# Fitting a nanobody to a putative quinol monooxygenase

This site asks a binder to handle two kinds of chemistry side by side: a greasy patch of helix and strand side chains, and a polar rim of glutamates and exposed backbone. Covering the first risks burying groups in the second without a partner. The target was a putative quinol monooxygenase from Streptomyces hirsutus, possibly just one domain of it, and the binder was a 125-residue nanobody. Every structure and verdict here came from computation, and no affinity was measured.

Target: MSQMALCVRFTLRDGAGEAFDELVREAAAAVLEREPGTLVYARSEVQGAPNQRLFFELHADRVAFDEN

Starting nanobody: EVQLVESGGGLVQPGGSLRLSCAASGFTLDFYVLAWFRQAPGKEREGVSGISTGDGSTYYADSVKGRFTISSDNAKNTVYLQMNSLRPEDTAVYYCARAYPGRLGFRRESRYHYWGKGTLVTVSS

Predicted starting complex, target first:
Amino acid sequence: MSQMALCVRFTLRDGAGEAFDELVREAAAAVLEREPGTLVYARSEVQGAPNQRLFFELHADRVAFDEN
Amino acid sequence: EVQLVESGGGLVQPGGSLRLSCAASGFTLDFYVLAWFRQAPGKEREGVSGISTGDGSTYYADSVKGRFTISSDNAKNTVYLQMNSLRPEDTAVYYCARAYPGRLGFRRESRYHYWGKGTLVTVSS
């Protein structure tokens, strides 16, 4: 079955990166525990762009993607 | 403490307009998803509209597209729902809710972890 992904680039105001990172960590714990069809909930820094984050969700299939 | 306080509900005639406000406190509108849900008597609560406060992306239920507009004023820490061309079937308690960052959508209430107490909208002659 084909996995479905969401990738979002966030541009954050200066100084908001740590708060965003903490929020995603909190959210990941809740989402991954409660949503078995959500396989990845995570963010990554963007090299050379300290105010940006790439945000990822990976879902097991189209049904899991549509249910979230 | 995180709070969401809805206001602007009331009685309005069919075809009329109403603007709801959701005042947020305890956090800033930076990178959350905020949404309006509604629950009519005897029905399940349903998603109406949502906004990602980070990039301004919006989404709407099919039943309200073209009639309702969601917006945010990040300086006032407030999200609005402009409701035009109101119909009797729009009668419901309207709730504001906050979700973690992520997929834009409201099919699953589990993503919404803070909820307001709601404001009643009645559309009747």

Numbering is sequential along each chain, not an antibody scheme, and residues are the nanobody's unless marked as the target's. Each mutant was built on and compared with the reference, the best design up to that point.

## Y32K

Y32, in CDR1, rested on target L23. With lysine there, the mutant came out behind in the prediction and had no reliable binding pose. A charged, flexible side chain was probably a poor replacement for a ring against leucine.

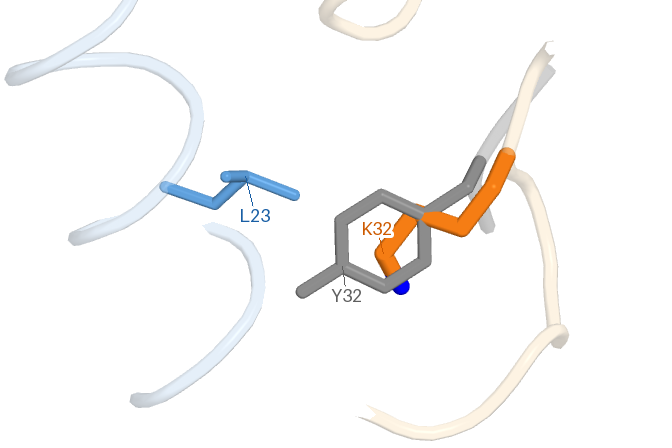
Y32K near target L23, with the old side chain gray, the new one orange and target residues blue. Only one of the repeated predictions is pictured each time, with dashes for its possible hydrogen bonds; only those that persist from model to model count as bonds in the text.

## R103N, R107L and R108K

In CDR3, R103 hydrogen-bonded through its backbone to target E57, bonded to the target's F65 backbone and lay against target F65 and N68. R108 bonded to the target's E67 backbone and touched N68, while R107 had no steady partner. The prediction was essentially unchanged, so the reference stayed. N103 lay against target L6 and F65, K108 lay along target D66 to N68, and L107 remained free. New packing may have offset the lost hydrogen bonds.

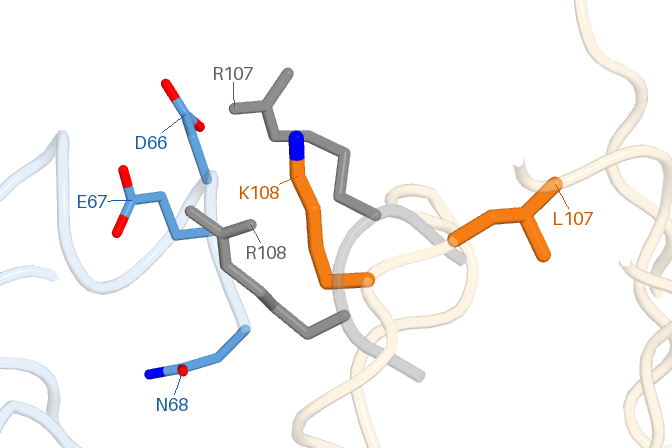
R108K and R107L with target D66, E67 and N68.

## F31E, P101G and G102S

F31 in CDR1 sat on target F20 and L23. In CDR3, P101 touched target L23 and made a backbone hydrogen bond to target Y41, while G102 grazed target L6, F55 and E57. This mutant was expected to be a weaker binder, and no convincing pose emerged. A carboxylate on the greasy patch or a loosened loop could each have been responsible.

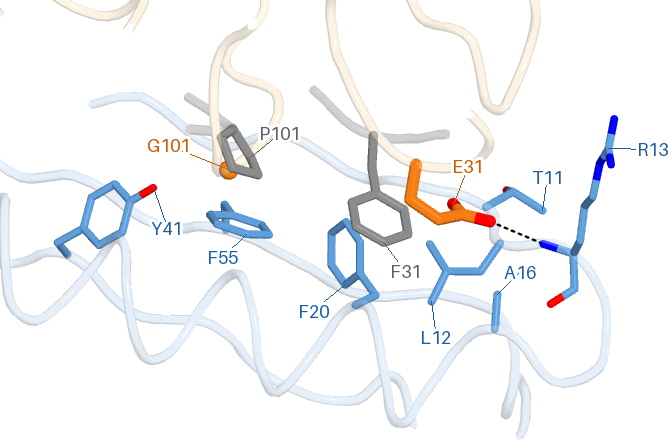
F31E and P101G with target residues including L12, F20 and Y41.

## P101L

Leucine alone replaced the proline beside target L23 and Y41. The substitution was predicted to destabilize the complex, leaving the pose uncertain. Leucine is also nonpolar, so proline's compact shape or its restraint on the backbone probably mattered.

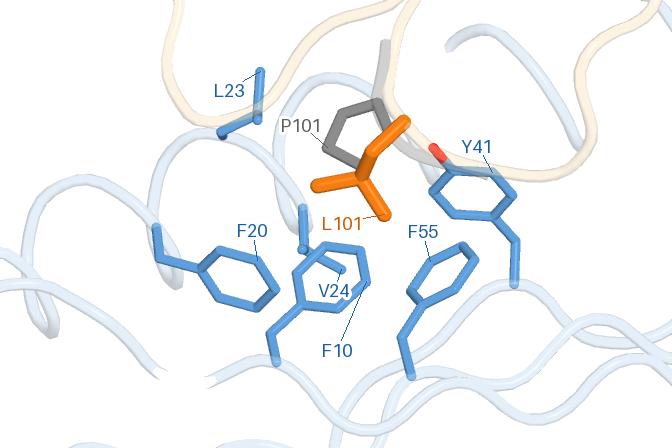
P101L with target F20, L23, Y41 and neighbors.

## F31I, Y100W and R107L

F31 lay on target F20 and L23, CDR3's Y100 lay along the target helix at E26, A27 and A30, and R107 was unengaged. The mutant fell behind in the prediction, without a trustworthy pose. Isoleucine may have covered less of the patch than a flat ring, but the three effects could not be separated.

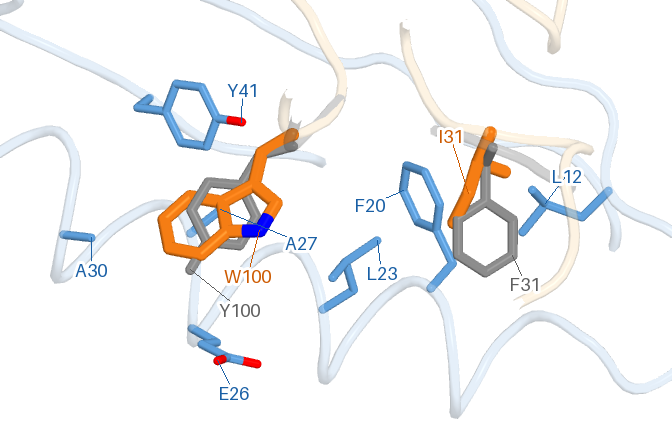
Y100W and F31I with target residues including F20, L23, A27 and A30.

## F106R

F106, in CDR3, had no lasting target contact. Arginine came out level in the prediction and was not kept. It lay against target E67 and N68 and hydrogen-bonded to the backbone of target D66, E67 and N68, while T28 gained a bond to target R13. Such exposed bonds may have earned little because water satisfies the same groups.

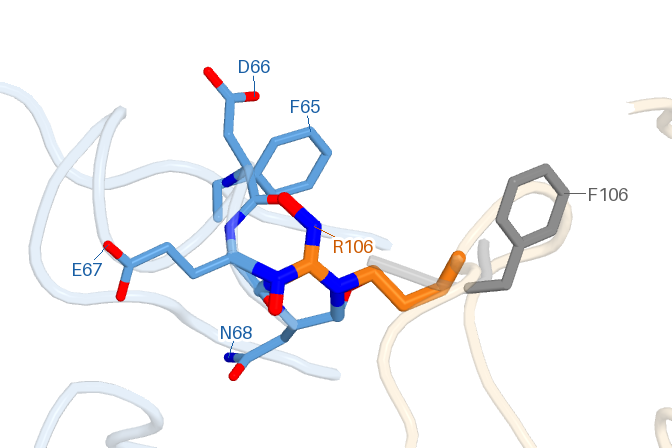
F106R with target F65 through N68.

## Y100F

This substitution removed only the hydroxyl from the ring lying on target E26, A27 and A30. A weaker binder was predicted, with no dependable pose. The contacts did not explain this, since the tyrosine had shown no hydrogen bond to the target.

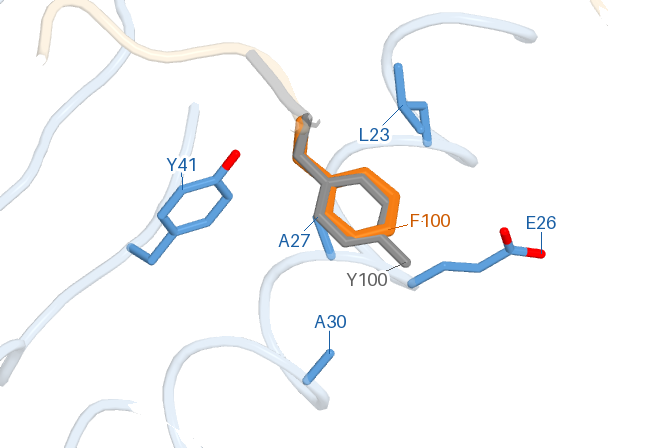
Y100F with target E26, A27, A30 and neighbors.

## P101I and R103K

P101 had met target L23 and Y41, and R103 had met target E57, F65 and N68. Together the substitutions were predicted to destabilize the complex, and the pose was unresolved. Given P101L, the lost proline was the likelier cause.

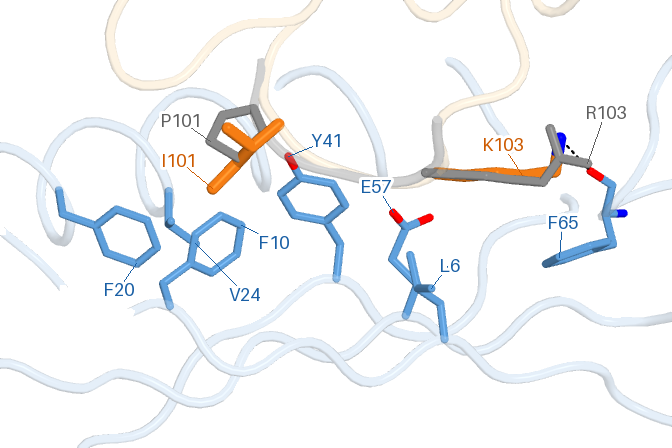
P101I and R103K with target residues including F20, Y41, E57 and F65.

## P101V

Valine, closer to proline in size, took the position by target L23 and Y41. It came out behind in the prediction, with no settled pose. That pointed toward proline's backbone geometry rather than size alone.

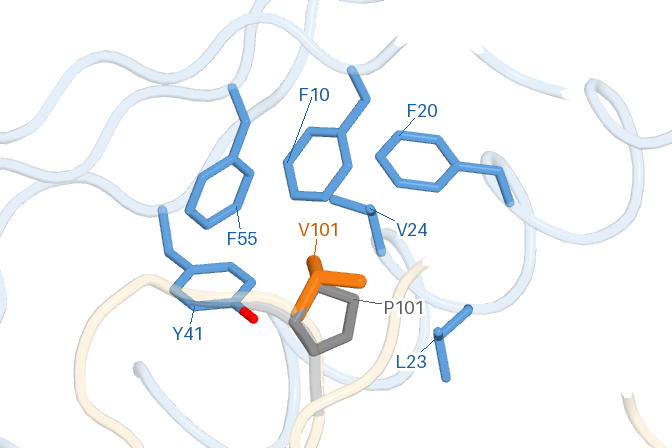
P101V with target F20, L23, Y41 and neighbors.

## R103K and H113D

R103 was bonded to target E57 and F65, whereas H113, in CDR3, had no steady target contact. The pair came out ahead in the prediction and became the reference. K103 preserved arginine's contacts, and D113 stayed off the target. Elsewhere, R107 reached target E67 and Y100 left target E26. These small shifts did not explain the gain, and neither substitution was tested alone.

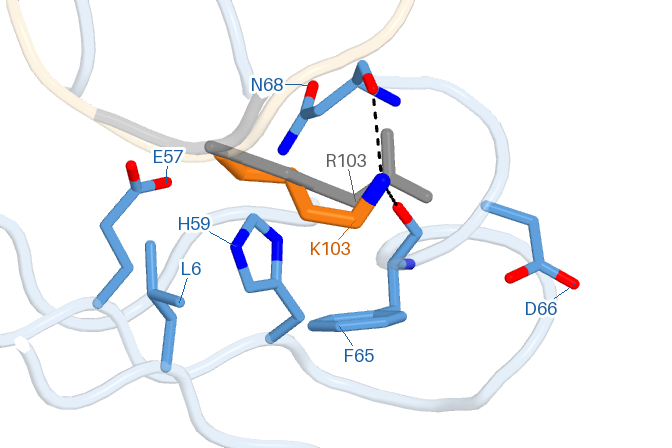
R103K with target residues including E57, F65 and N68.

## F106D, R107L and R111S

F106 now brushed target N68, and R107 rested on target E67. R111, also in CDR3, lay against target V31 and E35 and formed salt bridges to target E35 and E57. The mutant was expected to be a much weaker binder and had no credible pose. Removing two positive charges and adding a negative one probably suited the acidic rim badly. R111 was a prime suspect, though it was not isolated.

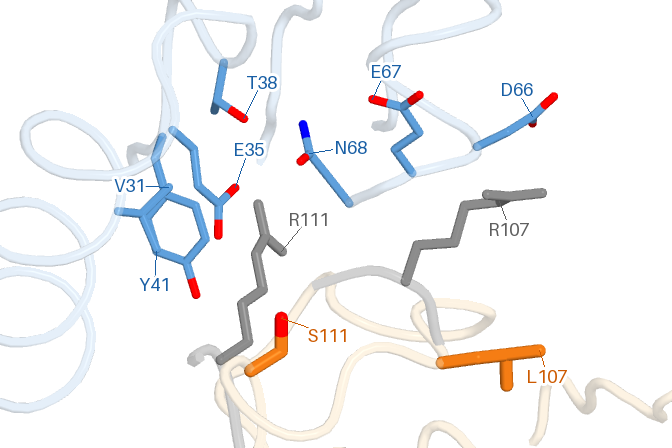
R111S and R107L with target residues including V31, E35 and E67.

## S110G

S110, in CDR3, only skimmed target R34. Glycine made no real difference to the prediction and was not adopted. Its backbone hydrogen-bonded to target R34, apparently too peripheral a contact to matter.

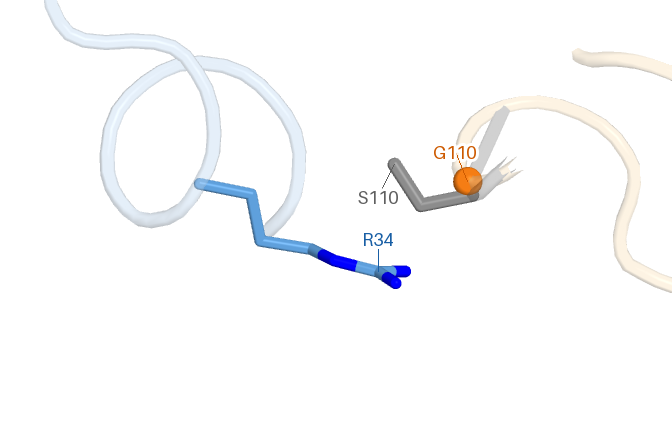
S110G with target R34.

## D30G, F31D and Y100L

D30 in CDR1 formed a salt bridge with target R13, F31 nestled among target F10, L12, F20 and L23, and Y100 covered target L23, A27 and A30. The prediction put this mutant far behind, with no reliable pose. It removed a charge pair and two rings while offering aspartate to a nonpolar cluster, and any of these could have been costly.

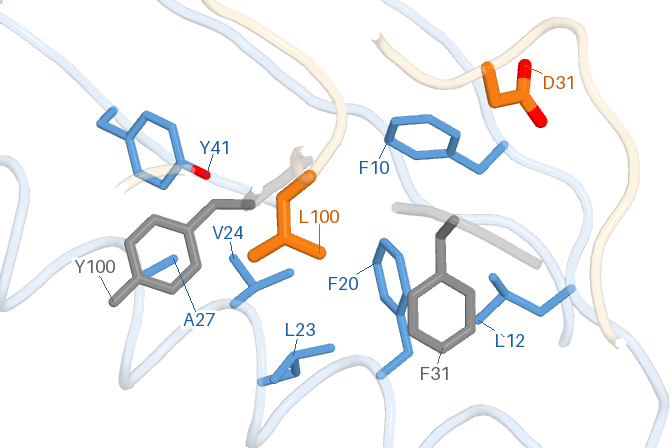
Y100L and F31D with target residues including F10, F20, L23 and A27.

## T28Q and P101M

T28, in CDR1, lightly touched target R13, and P101 still met target L23 and Y41. The mutant was expected to bind more weakly. Q28 remained marginal, while M101 kept the backbone bond and spread over target F10, F20, L23, V24 and F55. The broader packing may not have repaid the loss of proline's rigidity, although T28Q could also have contributed.

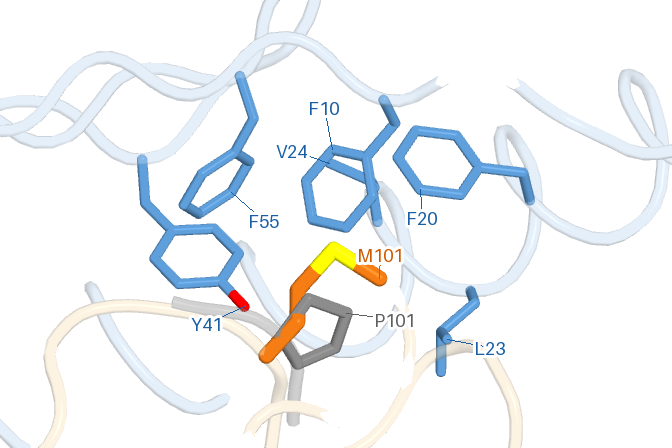
P101M with target F10, F20, L23, V24, Y41 and F55.

## G105H

G105, in CDR3, made only glancing contact with target N68. Histidine was predicted to stabilize the complex and was carried forward. It lay against target E67 and hydrogen-bonded to that residue's backbone, while R108 gained a bond to target T38 and S110 settled on target R34. The ring plausibly filled unused space and steadied the loop against the rim.

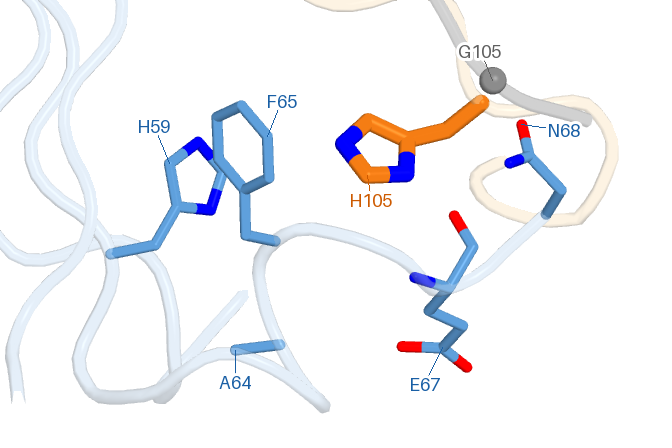
G105H with target residues including F65, E67 and N68.

## Y100W, L104V and S110G

Y100 covered target L23, A27 and A30, L104 in CDR3 grazed target N68, and S110 rested on target R34. This combination was expected to be a stronger binder and became the reference. W100 lay on target A27, A30 and V31, V104 stayed marginal, and G110 lost steady contact. P101 gained target F20, and R111 lost its packing on target E35.

The broad indole may have suited the flat surface left by the two alanines, but no mutant isolated it. Its earlier appearance alongside F31I and R107L had evidently been no verdict on tryptophan itself.

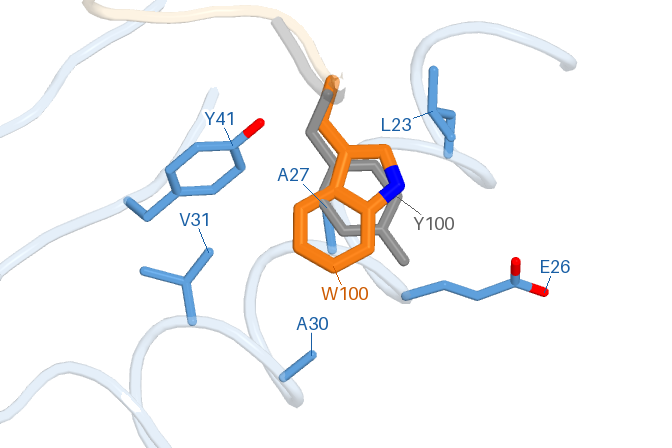
Y100W with target A27, A30, V31 and neighbors.

## R108E

By now R108 formed salt bridges with target E35 and E67 and hydrogen-bonded to target T38 and the target's A64 backbone. Reversing its charge was predicted to destabilize the complex. E108 sat close to target E35, and H105 lost its hold on target F65 and E67. Repulsion in place of attraction was the likely reason.

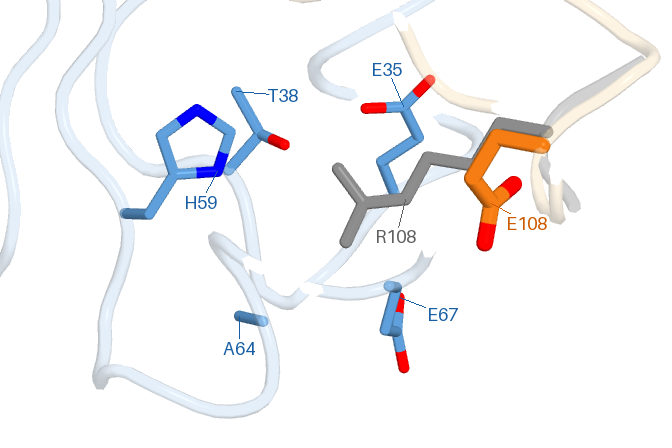
R108E with target residues including E35, T38, A64 and E67.

## D30Y, D55G and G102I

D30 paired with target R13, D55 in CDR2 touched target V8, and G102 sat just off target L6, F55 and E57. A much weaker binder was predicted, and no clear pose was found. The lost salt bridge or crowding at position 102 could have accounted for it, but neither was isolated.

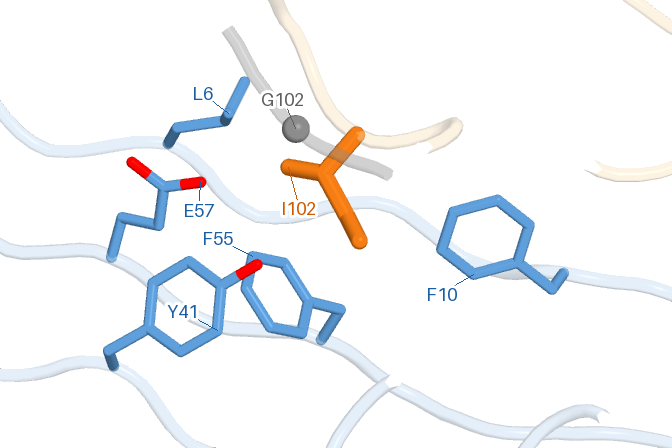
G102I with target L6, F55, E57 and neighbors.

## F31Y, G102R and V104Y

F31 occupied the cluster of target F10, L12, F20 and L23, G102 lay near target L6, F55 and E57, and V104 brushed target N68. The mutant came out far behind in the prediction, lacking a believable pose. All three side chains grew, so crowding was plausible, as was the cost of burying a hydroxyl at position 31.

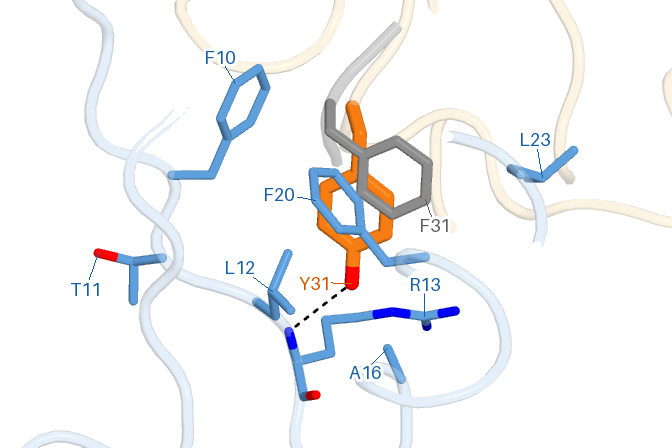
F31Y with target residues including F10, L12, F20 and L23.

## The resulting design and the target's preferences

The best design carried Y100W, R103K, L104V, G105H, S110G and H113D. It came out far ahead of the start in the prediction, although its modelled interface was only moderately confident.

Final nanobody: EVQLVESGGGLVQPGGSLRLSCAASGFTLDFYVLAWFRQAPGKEREGVSGISTGDGSTYYADSVKGRFTISSDNAKNTVYLQMNSLRPEDTAVYYCARAWPGKVHFRREGRYDYWGKGTLVTVSS

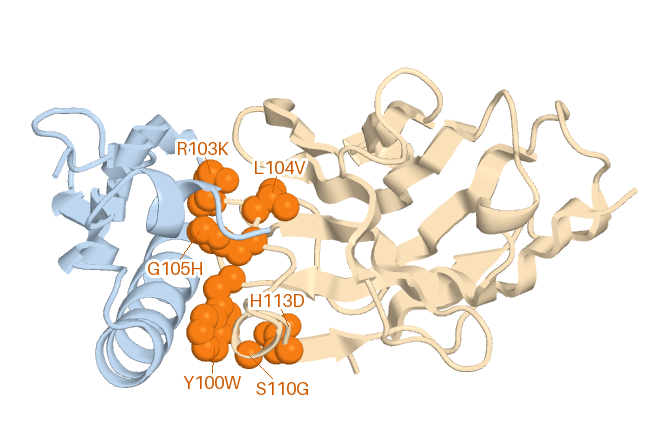
The final complex, with the target pale blue, the nanobody pale orange and side chains that differ from the start as orange spheres.

On the greasy patch, the predictions favor F31 among target F10, L12, F20 and L23, Y32 on target L23, and tryptophan or tyrosine at 100 along the helix. They favor proline at 101, with its backbone bond to target Y41, and glycine at 102. Every mutant that changed 31, 101 or 102 fell behind, though 31 and 102 were only changed in combinations.

On the rim, they favor R108 and R111 facing target E35, E57 and E67, with K103 and H105 bonding to the target's F65 and E67 backbone. D30 supplies the opposite charge for target R13, while positions 106 and 110 appear more forgiving. The predictions argue against putting charge on the nonpolar patch, bringing acids to the glutamates, or trading the proline for extra packing.